# Antibody variants against a single-stranded DNA-binding protein

The target was a single-stranded DNA-binding protein from an Acidimicrobiia bacterium.

Target sequence: MDRTSIPEDDLSFDDEDVNIVVLRGNVVAEPEIRHFDSGAVMIRYLTTVRVTVPKRRLDVIPVTLWDPPEDLMRRPGTSHDRIWVLGSVQRRFWPMASDDRRRSRIEVVANRIDIGAAGDFQLPFPAQ

Starting antibody Fv, numbered sequentially along each chain: VH: QVQLVQSGSELKKPGASVKVSCKASEYTYTDLMINWVKQAPGQGFEWMGWIIMDYGVTTYAQGFTGRFVFSLDTSVSTAYLQISSLKAEDTATYYCANFYNEDRDYWGQGTTVTVSS VL: DVVMTQTPPSLPVNPGEPASISCRSSQSLLDSDGNIDLHWYLQKPGQSPQLLIYKVSDRASGVPDRFSGSGSGTDFTLKISWVEAEDVGVYFCSQEMKLRYTFGGGTKLEIK

Modelled complex:
């Protein structure tokens, strides 16, 4: 059916799935950079994110960016650097025999990463 | 909640090595950051660094980048502190701790290492 | 690394009297998120440390409301509105900027 108008009382976004993550945290280790035979490049960070509400917690979140821009490759950051991430949550599965207690792991696959104390990235909503 | 149980106290001679264990139990699966902290007799605390369970990523405090090694055995949820070439100044109680876990910290009971000739 | 200077090193008090312990950092503990991760611990004789106050002023689980924390920037204070016999021990402040911890030298609280 070819409809060119949206009903007046439909104020929702397009009826598509949404998977968006914005993180601001800290790099906890030297990032891993890998070059593949296909020509692809991967940079992977291990990040910490502090949560204080409802109670304080420290989450360790791996973040992967494929084919990072050249300026990030020149200055990929190091442990203790601030990191801003725009990306999506993905579940990564591992072969059954490698880690029985952790057959899958949640990770973030980034579209954009900024390194620095104050990133250029604006949050889509107020920080809490 | 997290429970940290450390290995027993040890008496060592200078030049020997010691390996202190810290077994983590009774916790929801999370990537725990295990800190190591030194307390010399009658003194305050020195943070030695941390290791992240499951990832093996480490950071060492400036004074602990030499003879001190953190390691893991993830099959038994245990972190280790190894001190080589022991000196008299290594005599201390060593704690493992998980900080930043809601409104409390979790500390092991401490392991006293005594280095004497 | 951030240096934490704690005063006094020893604090004898009579039961029921107030007590105050000071902690100063060598640099501001205000992080880029507006948080100050300054904590207070009590180590009772023969025990592991226990968290009393986190993030300057938040009481840890099970800590009585006679313990309070305050401060900003580089200057922080732990107050006990009245001291009880079970409060005996060594009090430490700590900071965790960039997940690198340093501790104050301690204050030994004693009952006179």

Every structure and binding change here came from computer prediction rather than from experiment.

## 1. Light-chain D33S and D37G

Let's begin in CDR-L1, where light-chain D33S with D37G was predicted to destabilize the complex severely. These aspartates had formed salt bridges with target R82 and R50, respectively. The variant could not be placed reliably, perhaps because neither replacement offered those arginines a negative charge.

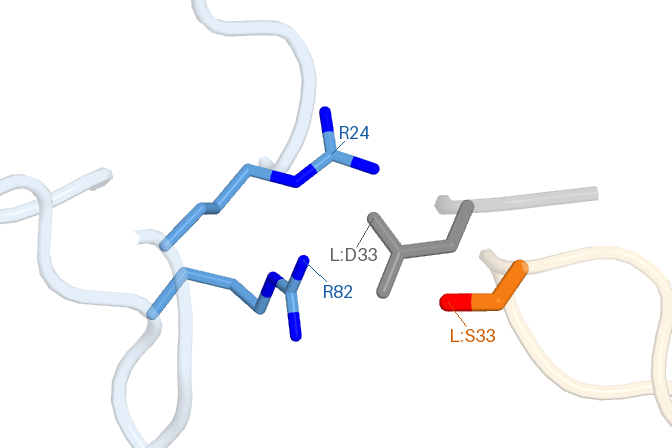
Light-chain D33S near target R24 and R82, with the old side chain gray, the new one orange and target residues blue. In every panel, a dashed line is a polar contact in that particular model; only those that persist from model to model count as bonds in the text.

## 2. Heavy-chain T30D and Y100H

With heavy-chain T30D in CDR-H1 and Y100H in CDR-H3, predicted binding was essentially unchanged. D30 made a salt bridge with target R105, where threonine had no steady partner. Tyrosine had rested against target R50, R56, R57 and L58; histidine kept L58 and hydrogen-bonded to R56. Gains and losses may have cancelled, and the baseline stayed.

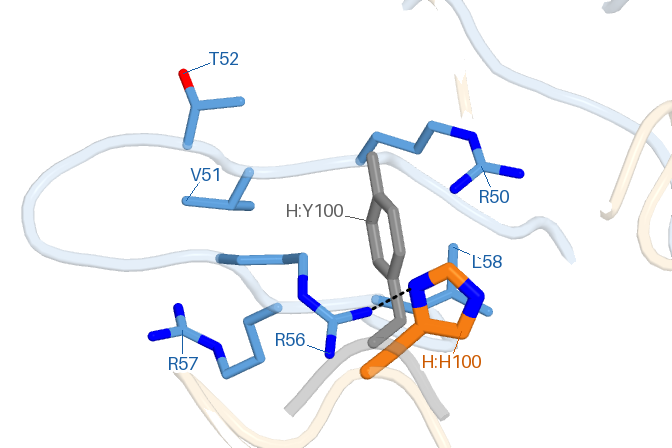
Heavy-chain Y100H with target R50, R56, R57 and L58.

## 3. Light-chain D33L and D37T

Light-chain D33L with D37T was predicted to impair binding greatly. Leucine and threonine cannot reproduce the salt bridges to target R82 and R50, and no dependable pose emerged. Again, we could not tell which loss mattered more.

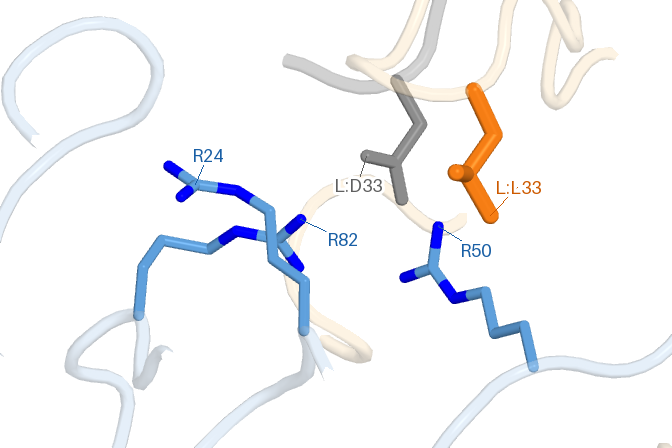
Light-chain D33L beside target R24, R50 and R82.

## 4. Heavy-chain Y55A and light-chain L99F

Combining heavy-chain Y55A in CDR-H2 with light-chain L99F in CDR-L3 was predicted to be very harmful. The tyrosine had covered target L46, V60 and R105, while the leucine had touched L58. The new pose was uncertain, but alanine may have uncovered a hydrophobic patch, or phenylalanine crowded its neighbors.

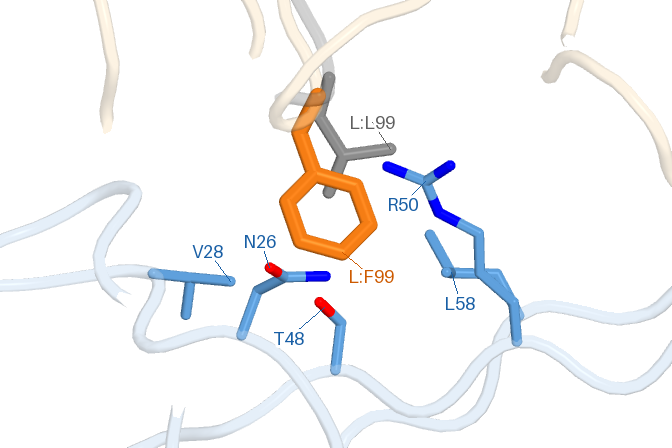
Light-chain L99F, laid onto the earlier design's pose, near target T48, R50 and L58.

## 5. Heavy-chain Y100G and E102G

Heavy-chain Y100G and E102G, both in CDR-H3, sharply reduced predicted binding. Besides the tyrosine's packing, E102 had supplied contact with target K55 and backbone hydrogen bonds to R56. The model found no convincing pose; the glycines together may have left the loop too flexible.

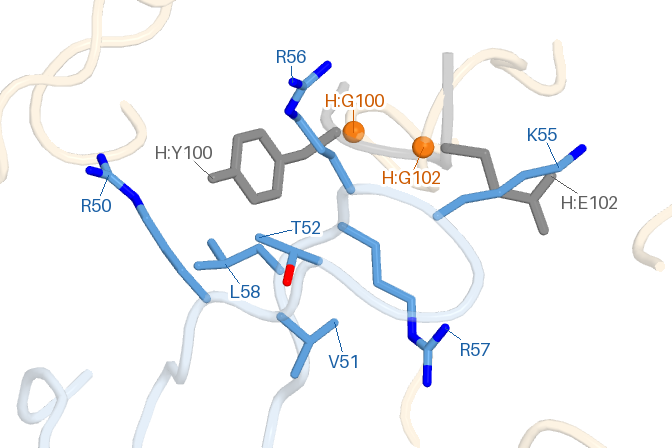
Heavy-chain Y100G and E102G with target R50, K55, R56, R57 and L58.

## 6. Heavy-chain V57Y and light-chain D33A

Heavy-chain V57Y in CDR-H2, paired with light-chain D33A, was predicted to destabilize the complex markedly. The compact valine had sat against target A29 and L46. With the pose unresolved, either tyrosine's bulk or the missing charge opposite target R82 could have been responsible.

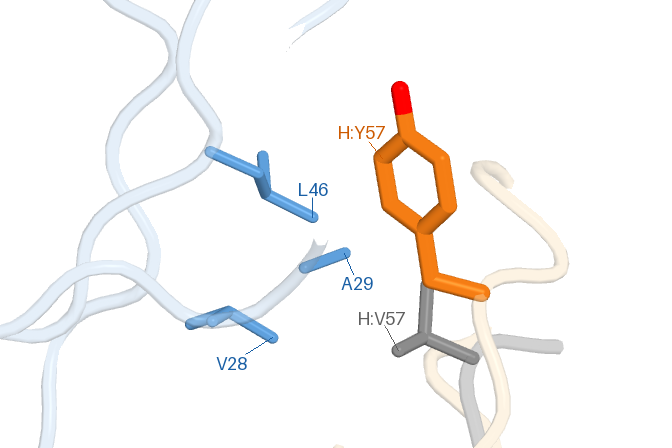
Heavy-chain V57Y near target V28, A29 and L46.

## 7. Heavy-chain Y100L and light-chain D33E

Predicted binding was reduced by heavy-chain Y100L with light-chain D33E. Glutamate retained the charge that had engaged target R82, but is longer, and leucine lacked the ring that had lain against the target's arginines. No trustworthy pose was available to distinguish these explanations.

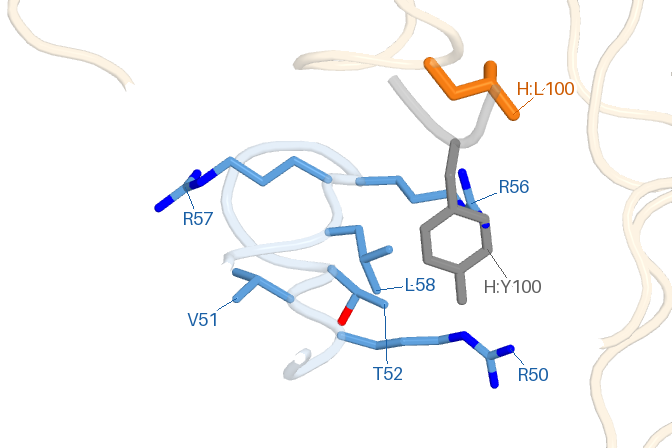
Heavy-chain Y100L among target R50, R56, R57 and L58.

## 8. Heavy-chain Y100N and light-chain D37M

Heavy-chain Y100N with light-chain D37M was predicted to improve binding. Asparagine gave up much of tyrosine's packing, but hydrogen-bonded to target R56, still touched L58 and bonded backbone to backbone with that strand residue. Methionine only grazed target R50, so the D37 salt bridge was evidently dispensable here.

Elsewhere, heavy-chain Y55 exchanged target V60 for P62, and light-chain S32 reached target R82. A better-seated CDR-H3 may have explained the gain, although neither substitution was tested alone. Both entered the baseline.

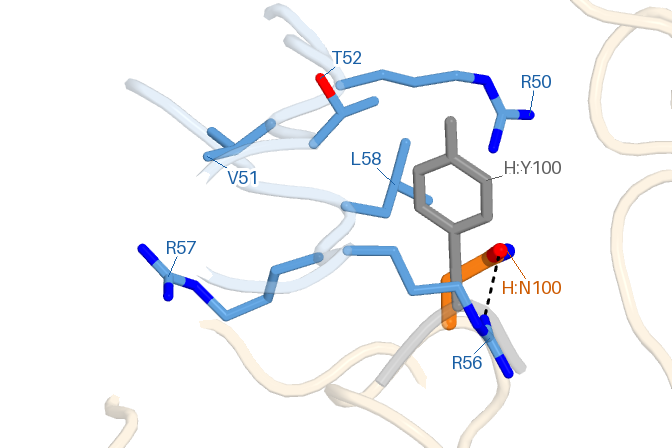
Heavy-chain Y100N with target R50, R56, R57 and L58.

## 9. Heavy-chain N100L and R104G

On this new baseline, heavy-chain N100L with R104G in CDR-H3 was predicted to be harmful. Leucine lost asparagine's hydrogen bonds and merely brushed target R56 and R57, while glycine dropped arginine's faint contact with R56. Salt bridges from heavy-chain D105 to target R56 and light-chain D31 to target R50 also disappeared, suggesting a wider disturbance.

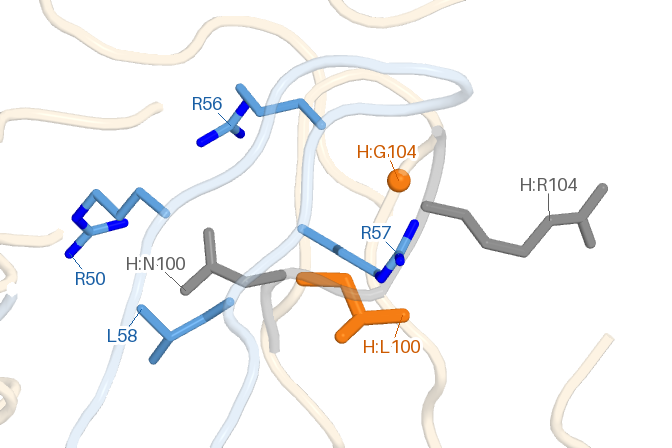
Heavy-chain N100L and R104G near target R50, R56, R57 and L58.

## 10. Heavy-chain T30D and light-chain D31Y

Together, heavy-chain T30D and light-chain D31Y in CDR-L1 were predicted to impair binding. D30 again paired with target R105. However, tyrosine traded the R50 salt bridge for a hydrogen bond to target N26, and light-chain S32 and D33 let go of target R82. Disrupting CDR-L1 probably outweighed the new bridge.

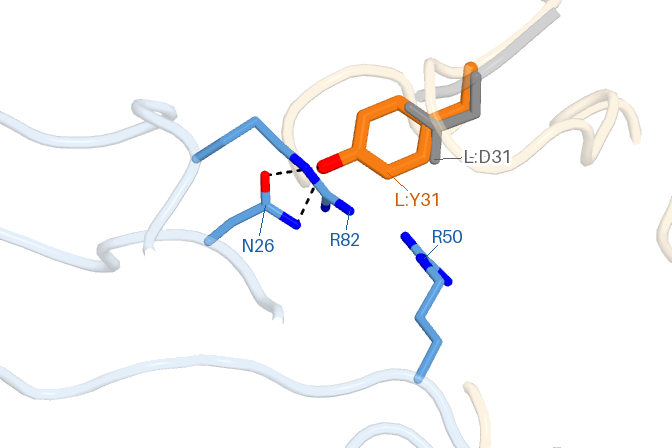
Light-chain D31Y beside target N26, R50 and R82.

## 11. Heavy-chain N100H and light-chain Y54Q

Heavy-chain N100H with the light-chain framework substitution Y54Q was predicted to destabilize the complex. Histidine kept the L58 contacts but lost the hydrogen bond to target R56. Glutamine bonded to R56's backbone, replacing tyrosine's packing on that residue. Salt bridges appeared elsewhere, including light-chain E96 to target R56, so the contacts did not clearly explain the decline.

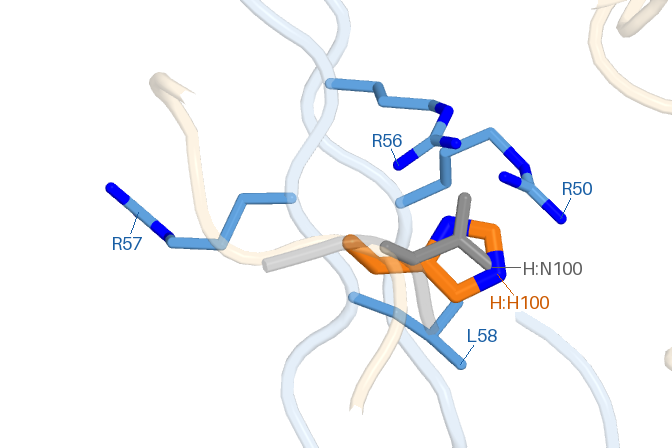
Heavy-chain N100H with target R50, R56, R57 and L58.

## 12. Heavy-chain T30D and D31G

The CDR-H1 pair, heavy-chain T30D and D31G, was predicted to be helpful. D30 now leaned on target R105, without a salt bridge, and glycine hardly reached target V60, which D31 had contacted. Heavy-chain Y55 lost a hydrogen bond to target R105, and heavy-chain D103 its salt bridge with target K55.

The contacts gave no obvious reason for the gain. Perhaps removing a charge beside hydrophobic V60 helped, or glycine let the loop relax. Both substitutions joined the baseline.

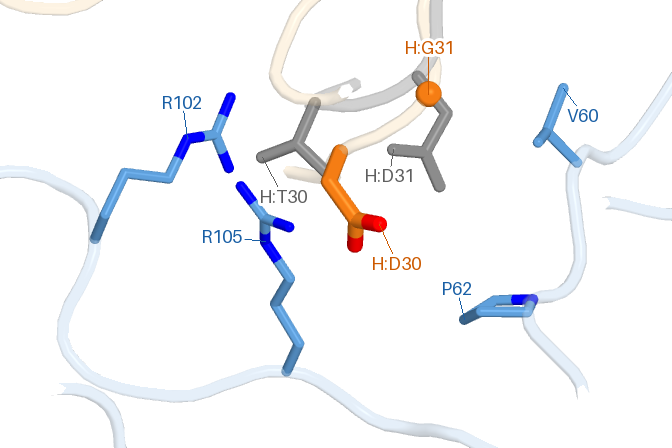
Heavy-chain T30D and D31G near target V60, P62, R102 and R105.

## 13. Heavy-chain N100H and E102G

With heavy-chain N100H and E102G, predicted binding was reduced. Histidine preserved the hydrogen bonds to target R56 and L58 and added contact with R57. Glycine kept the backbone bonds to R56 but left K55. Notice that light-chain D33 also lost target R82, so part of the cost may have arisen outside CDR-H3.

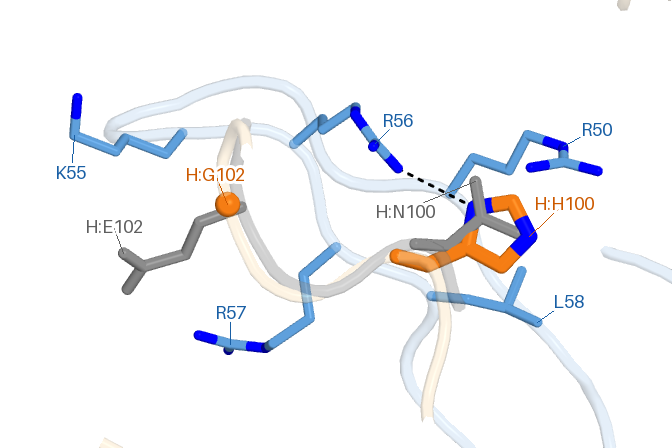
Heavy-chain N100H and E102G with target R50, K55, R56, R57 and L58.

## 14. Heavy-chain E102G and light-chain Y54Q

Heavy-chain E102G with light-chain Y54Q was predicted to be harmless, though no real improvement, so the baseline stood. Glycine retained the backbone pairing with target R56 but lost K55. Glutamine touched both and bonded to R56's backbone, while heavy-chain N100 gained a hydrogen bond to target R50. This tolerance cast suspicion on histidine in variants 11 and 13, without isolating it.

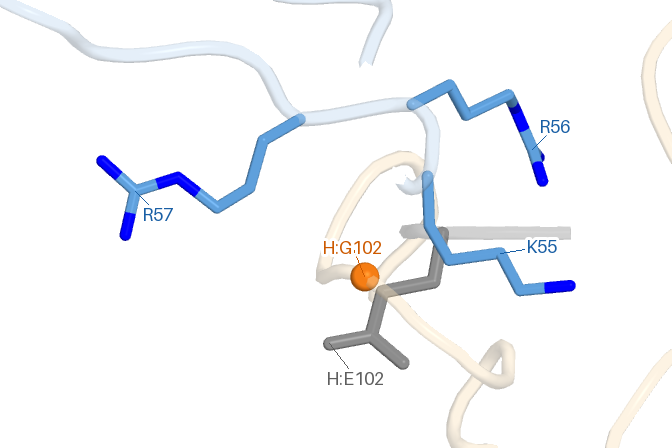
Heavy-chain E102G beside target K55, R56 and R57.

## What the predictions favored

Variant 12 was the best, carrying heavy-chain T30D, D31G and Y100N and light-chain D37M. Its predicted binding was greatly improved over the start, with moderate confidence in the interface.

Final sequence: VH: QVQLVQSGSELKKPGASVKVSCKASEYTYDGLMINWVKQAPGQGFEWMGWIIMDYGVTTYAQGFTGRFVFSLDTSVSTAYLQISSLKAEDTATYYCANFNNEDRDYWGQGTTVTVSS VL: DVVMTQTPPSLPVNPGEPASISCRSSQSLLDSDGNIMLHWYLQKPGQSPQLLIYKVSDRASGVPDRFSGSGSGTDFTLKISWVEAEDVGVYFCSQEMKLRYTFGGGTKLEIK

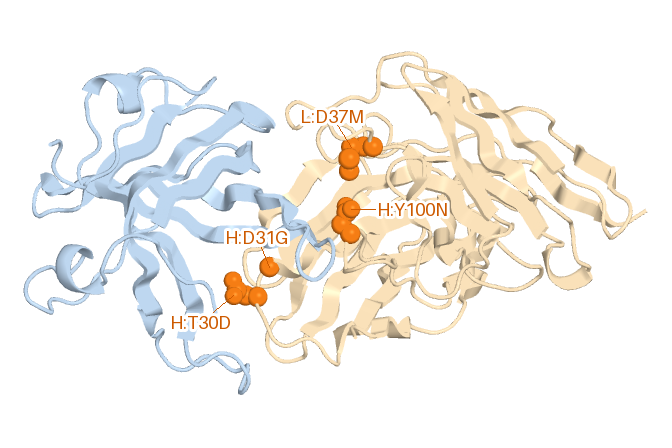
The final complex, target pale blue and binder pale orange, with side chains that differ from the start as orange spheres.

So what did this target want? The predictions favored acidic partners for its arginines: light-chain D33 for R82, heavy-chain D105 for R56 and, in the final model, light-chain E96 for R50. They favored small, polar asparagine at heavy-chain 100, hydrogen-bonding to target R56 and L58, with the backbone of heavy-chain 102 also holding R56. Heavy-chain D30 next to G31 suited the area around target R105.

Hydrophobic and aromatic side chains covered the rest: heavy-chain M33 and light-chain L99 on target L58, and heavy-chain W50, I52, Y55 and V57 across target V28, V60, P62 and L46.

The predictions argued against replacing light-chain D31 or D33, putting leucine or glycine at heavy-chain 100, or exchanging its asparagine for histidine. Shrinking heavy-chain Y55, or enlarging heavy-chain V57 or light-chain L99, also looked risky. Because substitutions always came in pairs, each of these preferences remained an inference.